Nanobody substitutions against ACP S-malonyltransferase

The target is a Planctomycetota protein annotated as an ACP S-malonyltransferase, possibly just one domain of it.

Target sequence: MRAIMADNDVHGQMNVMVSLLDSEAWREIWLGLNLSVRTFADLCLSHDVSDAVLWQACQKEQIVLITANRNKDGVDSLEATILACNTLTSLPVLTLADPNQISLSRPYANRVVESMLQYLLYIDNYRGVGRLWLP

Starting nanobody, numbered sequentially rather than by an antibody scheme: QVQLQESGGGLVQAGGSLRLSCAASGSLSNIIRMGWYRQAPGKQRELVAAISPGGDTYYANSVKGRFTISRDNAANTVYLQMNSLKPEDTAVYYCNVIKQESEREIKAYWGQGTQVTVSS

A model of the two together, with the target as the first chain:
């Protein structure tokens, strides 16, 4: 595991979360994980790539994807891709339960960041799970 | 609930072998994976090996080629065959089950642990 990355639908939420990761509350834990934040540009991906292409690229680069995407429709949807391709070595996708509350509530955003850090600290407990929820 | 009972730990000389067993009982539906963790004194617990209900396997790099995980679905039992044991393998070994409890809830279940001691 080398990085975290925001899907297209949660760029704003990622900015809030990264701000909190740099706060006094979380900075030491975040730095100790030795993870980066990666973007579509870092992976040389267009923002219009399919969920399947995005998921595969993240797995190849050992990146934990953060998203609000719950799409089940189509063979290249995120849910269909996880069902077909997920293995015991695969990193989970972290799914925001309520993306809007991250922007509206600092206490809620802190719970999301705390939950994310718990998953990342113990990531080997969650390999092969496919999808996890934030908080 | 899931109950896990480990057995097969003990003292062995370096280069030796042990076979750990884990019997699972209780509510065994919707299991995502079963596996073995270990914890050496003063260290964090680490995943050693895992197996899916479909038979896919995972091994930590430190044990690849030496350890083999397997399962008996009829007996709800997972095995860890440990060959070519090294002093660095000395730890308490824990059986673990990861289960989907509900749509949004994943739960880990743990056994009590079994001591493995590898003497030089």
């Amino acid at each position: 595991m080398r990085a975290i990355m925001a899907d297209n639908d949660v760029h704003g939420q990622m900015n809030v979360m990264v701000s909190l990761l740099d706060s006094e509350a979380w900075r030491e834990i975040w730095l100790g994980l030795n993870l980066s934040v990666r973007t579509f540009a870092d992976l040389c991906l267009s923002h219009d790539v399919s969920d399947a292409v995005l998921w595969q690229a993240c797995q190849k680069e050992q990146i934990v994807l953060i998203t609000a995407n719950r799409n089940k429709d189509g063979v290249d949807s995120l849910e269909a891709t996880i069902l077909a391709c997920n293995t015991l070595t695969s990193l989970p996708v972290l799914t925001l339960a309520d993306p809007n509350q991250i922007s509206l509530s600092r206490p809620y955003a802190n719970r999301v960041v705390e939950s994310m850090l718990q998953y990342l600290l113990y990531i080997d407990n969650y390999r092969g799970v496919g999808r996890l929820w934030l908080p | 609930q899931v109950q896990l009972q480990e057995s097969g730990g003990g003292l062995v000389q370096a280069g030796g072998s042990l076979r750990l067993s884990c019997a699972a009982s209780g509510s065994l539906s919707n299991i995502i994976r079963m596996g073995w963790y270990r914890q050496a004194p003063g260290k964090q617990r680490e995943l050693v090996a895992a197996i899916s209900p479909g038979g896919d396997t995972y091994y930590a790099n430190s044990v690849k080629g030496r350890f083999t995980i397997s399962r008996d679905n009829a007996a709800n039992t997972v095995y860890l065959q440990m060959n070519s044991l090294k002093p660095e393998d000395t730890a308490v070994y824990y059986c673990n089950v990861i289960k989907q409890e509900s749509e949004r809830e994943i739960k880990a279940y743990w056994g009590q642990g079994t001591q493995v001691t590898v003497s030089s």

The target site comprises helical residues D124, N125 and Y126, strand residues R131, L132 and W133, and loop residues R70, T87, L88, T89, A97, R127, G128 and V129. Nothing here is measured: every structure and every effect on binding is computed. Each trial modifies the parent, meaning the best design so far, and is compared with it.

Q: Binder R33, in CDR1, rests against target L88 and hydrogen bonds to the backbone of D124 and R127. In your opinion, does R to S at position 33 push predicted affinity up or down?

A: Down, by a lot, and the variant cannot be placed reliably on the target. Serine is probably too short to reach the backbone that arginine holds. The parent stays.

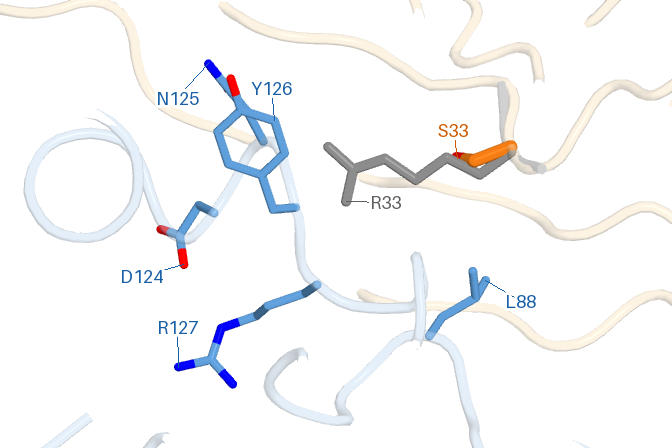
R to S at position 33, laid onto the parent's pose near target L88 and D124 to R127, with the old side chain gray, the new one orange and target residues blue. The close-ups each come from a single predicted structure, whose polar contacts are dashed; the discussion ignores those that don't recur across predictions.

Q: Binder I51, in CDR2, grazes target L88, while I98, in CDR3, grazes N125 and V129. How does predicted affinity change with I to Y at position 51 plus I to N at position 98?

A: It falls steeply, leaving no dependable model of the complex. These isoleucines may support the binder's own loops, but neither substitution can be blamed alone. Both are dropped.

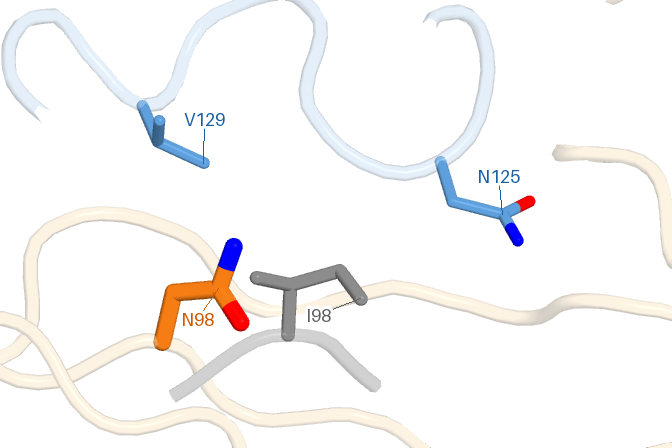
I to N at position 98, with target N125 and V129.

Q: Binder S52, in CDR2, sits against target L88. True or false: S to H at position 52 weakens predicted binding.

A: True, greatly, and the binding position becomes uncertain. A histidine ring may not fit where the small serine does. Serine stays.

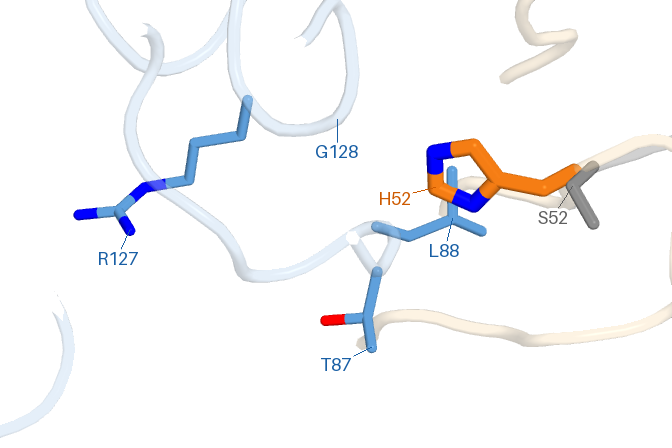
S to H at position 52, laid onto the parent's pose near target T87, L88, R127 and G128.

Q: Binder I51 lightly contacts target L88, and R104, in CDR3, lies against W133, close to the like charge of R70. With I to E at position 51 and R to V at position 104, is the binder predicted to hold on as well as before?

A: No, far less well, and it has no convincing placement. Glutamate may disturb a normally inward-facing position, or valine may cover W133 poorly. The parent is kept.

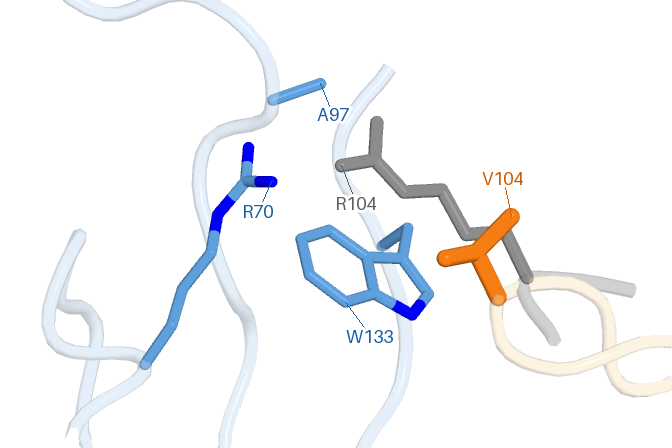
R to V at position 104, with target R70, A97 and W133.

Q: Binder R104 contacts target W133 and has positively charged R70 nearby. Assess whether R to L at position 104 is predicted to gain or lose affinity.

A: It is predicted to lose heavily, with no trustworthy bound arrangement. Removing the apparent repulsion is not enough; a branched side chain may lie against tryptophan less well than a long, flexible one. Arginine stays.

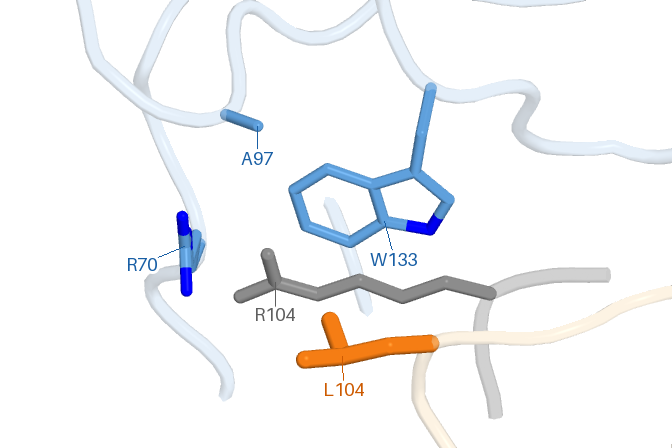
R to L at position 104, with target R70, A97 and W133.

Q: Binder S52 touches target L88. Would you say S to T at position 52 moves predicted affinity up or down?

A: Sharply down, and the placement is again unreliable. Threonine keeps the hydroxyl and adds only a methyl group, which suggests very little spare room. The substitution is discarded.

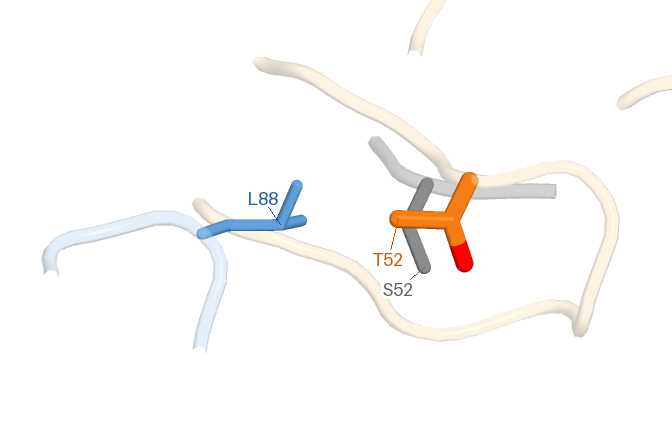
S to T at position 52, with target L88.

Q: Binder D56, in CDR2, leans on target L88, and I98 brushes N125 and V129. Describe the change in predicted affinity from D to N at position 56 plus I to F at position 98.

A: It drops a long way, and the modelled complex is uncertain. The lost charge, the bulkier ring or both could be responsible. Neither is kept.

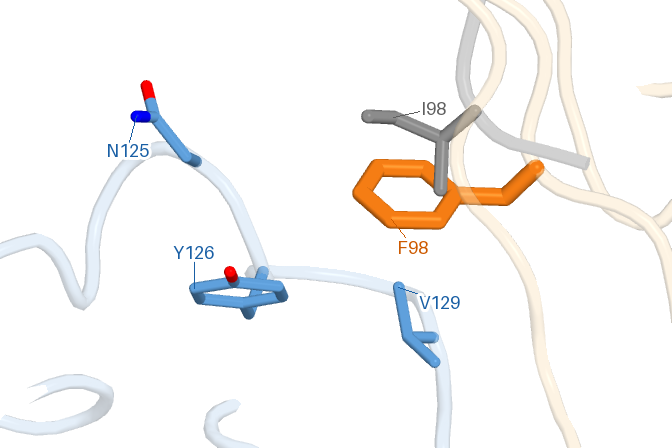
I to F at position 98, with target N125, Y126 and V129.

Q: Binder E103, in CDR3, makes only glancing contact with target W133. True or false: E to S at position 103 weakens predicted binding.

A: True, it weakens. Serine makes the same faint contact, so the contacts do not explain the loss. Glutamate stays.

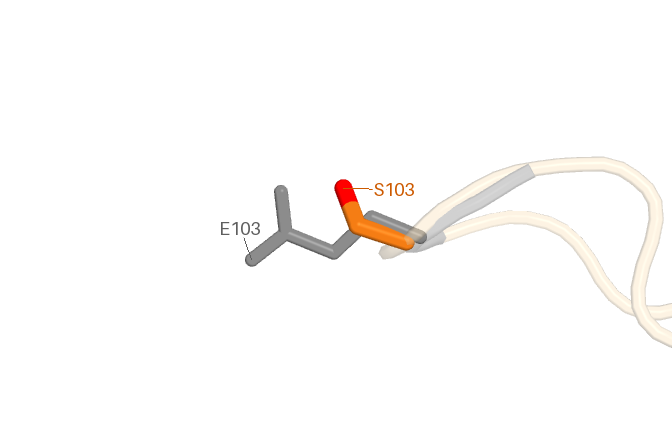
E to S at position 103, with no target residue close enough to be drawn.

Q: Binder Q100, in CDR3, has no consistent target contact. After Q to R at position 100, is the binder predicted to hold on as well as before?

A: Yes, and even better. Arginine hydrogen bonds to the backbone of target V129 and R131, probably because its longer side chain brings donors within reach of carbonyl oxygens. This variant becomes the parent.

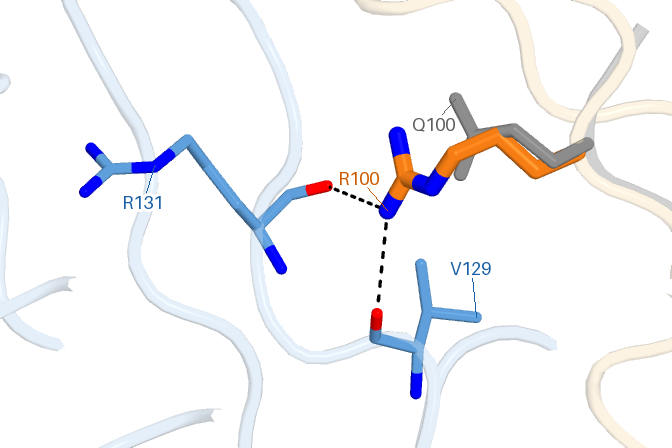
Q to R at position 100, with target V129 and R131.

Q: Binder D56 rests on target L88, and I106, in CDR3, on V129 and L132. Assess whether D to E at position 56 plus I to V at position 106 is predicted to gain or lose affinity.

A: It is predicted to gain. E56 contacts target T87 as well as L88 and hydrogen bonds to the L88 backbone, while V106 touches Y126 alongside V129 and L132. Glutamate's extra reach and valine's compactness may each help, but their shares are unknown. Both join R100 in the parent.

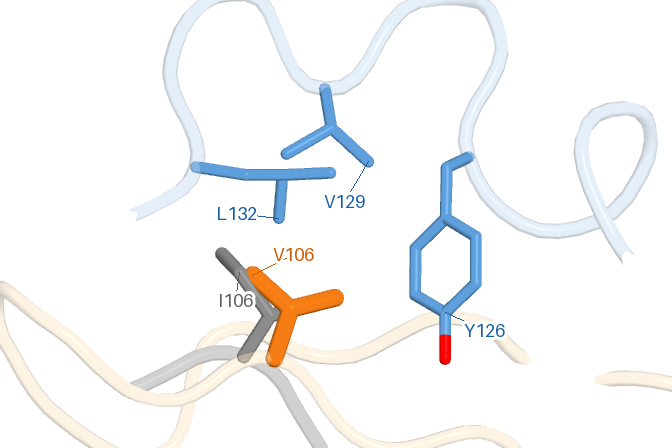
I to V at position 106, with target Y126, V129 and L132.

Q: Binder S52 still sits against target L88. Do you think S to L at position 52 sends predicted affinity up or down?

A: Far down, with no credible placement. Pairing leucines is chemically plausible, but, as with histidine and threonine, the added bulk probably does not fit. Serine stays.

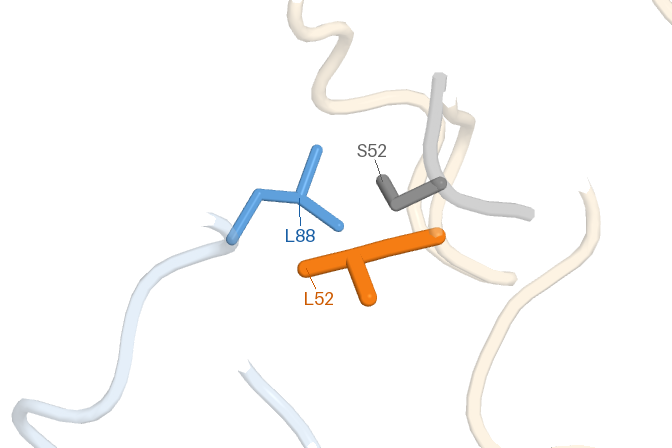
S to L at position 52, with target L88.

Q: Binder A108, in CDR3, makes no lasting contact with the target. Describe the change in predicted affinity from A to L at position 108.

A: It rises. Leucine settles against target N125 and Y126, apparently covering helix surface that alanine cannot reach. L108 is carried into the parent.

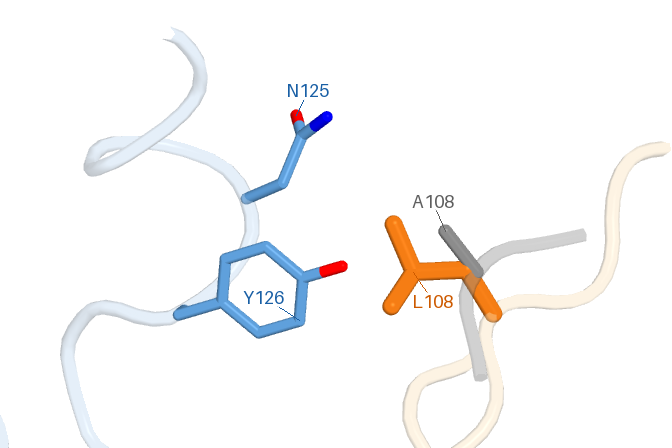
A to L at position 108, with target N125 and Y126.

Q: Binder R104 still lies against target W133, near R70. True or false: R to M at position 104 weakens predicted binding.

A: False; it barely shifts. Methionine keeps the W133 contact without the like charge, while binder I98 closes on target V129 and E103 on W133. Its unbranched chain may mimic arginine better than leucine or valine, although those were tried on an earlier parent. With no clear gain, arginine stays.

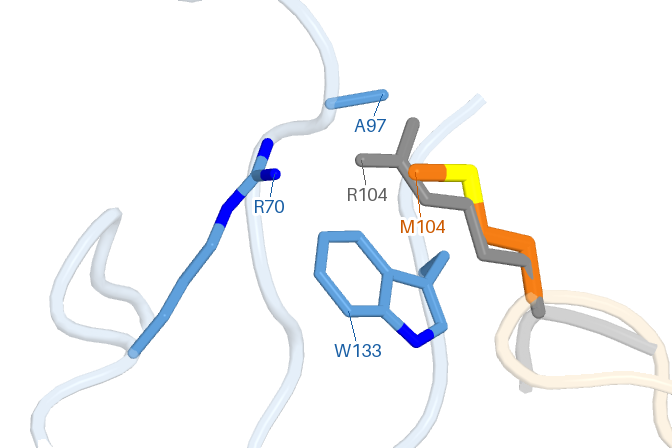
R to M at position 104, with target R70, A97 and W133.

Q: Binder L108 covers target N125 and Y126. With L to F at position 108, is the binder predicted to hold on as well as before?

A: No, it holds on less well. Phenylalanine contacts the same residues and binder E103 moves against target W133, but binder R33 loses its hydrogen bond to the D124 backbone. The larger ring may nudge the interface out of alignment. Leucine stays.

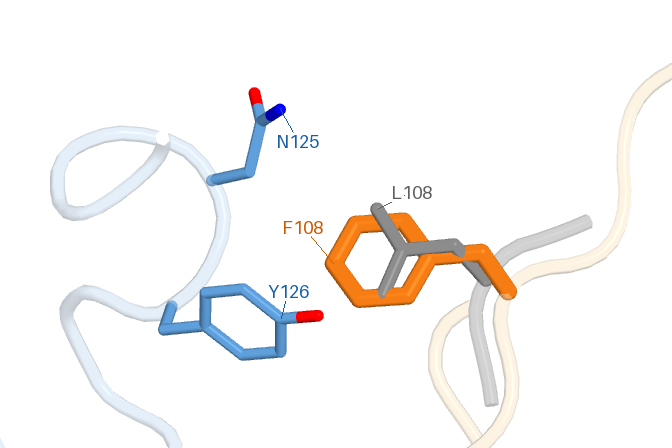
L to F at position 108, with target N125 and Y126.

Q: Binder G54, in CDR2, has no regular target contact, and R104 touches W133 near R70. Assess whether G to N at position 54 plus R to M at position 104 is predicted to gain or lose affinity.

A: Neither; predicted affinity roughly holds. N54 makes no steady contact, while M104 and E103 both lie against target W133. The result resembles methionine alone, so asparagine seems to add little. The parent is unchanged.

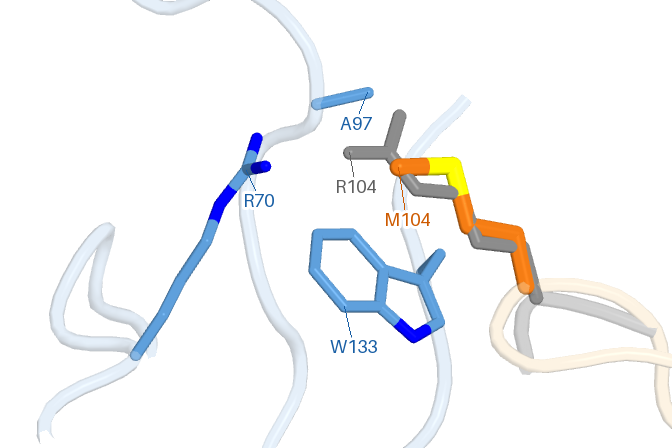
R to M at position 104, with target R70, A97 and W133.

The best design overall carries E56, R100, V106 and L108. It is predicted to bind far better than the start, with a confidently modelled interface.

Final sequence: QVQLQESGGGLVQAGGSLRLSCAASGSLSNIIRMGWYRQAPGKQRELVAAISPGGETYYANSVKGRFTISRDNAANTVYLQMNSLKPEDTAVYYCNVIKRESEREVKLYWGQGTQVTVSS

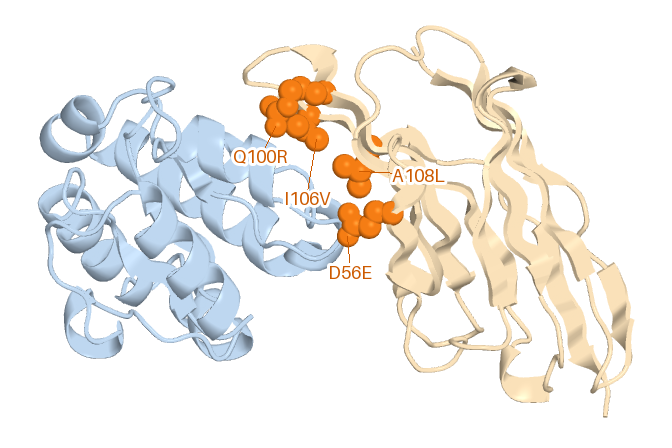
The final complex, with the target pale blue, the binder pale orange and side chains that differ from the start as orange spheres.

The predictions favor long hydrogen-bond donors facing the target's exposed backbone: binder R33 at D124 and R127, and R100 at V129 and R131. Around target T87 to T89, they favor a small serine at binder position 52 and glutamate at 56, the latter tried only together with V106. Medium-sized aliphatic side chains suit the neighboring surface, with binder V106 on target V129 and L132, and L108 on N125 and Y126. Binder I32 on target V129, Y37 hydrogen bonding to N125, and Y58 on L88 and T89 also form the interface but are untested.

At target W133, the predictions favor a long, unbranched arginine or methionine at binder position 104, beside E103, whose backbone hydrogen bonds to W133 in the final model. They disfavor serine at 33 or 103, added bulk at 52, leucine at 104 and phenylalanine at 108. The isoleucines at 51 and 98 are safest retained, though their replacements fare poorly in paired substitutions that leave the cause open.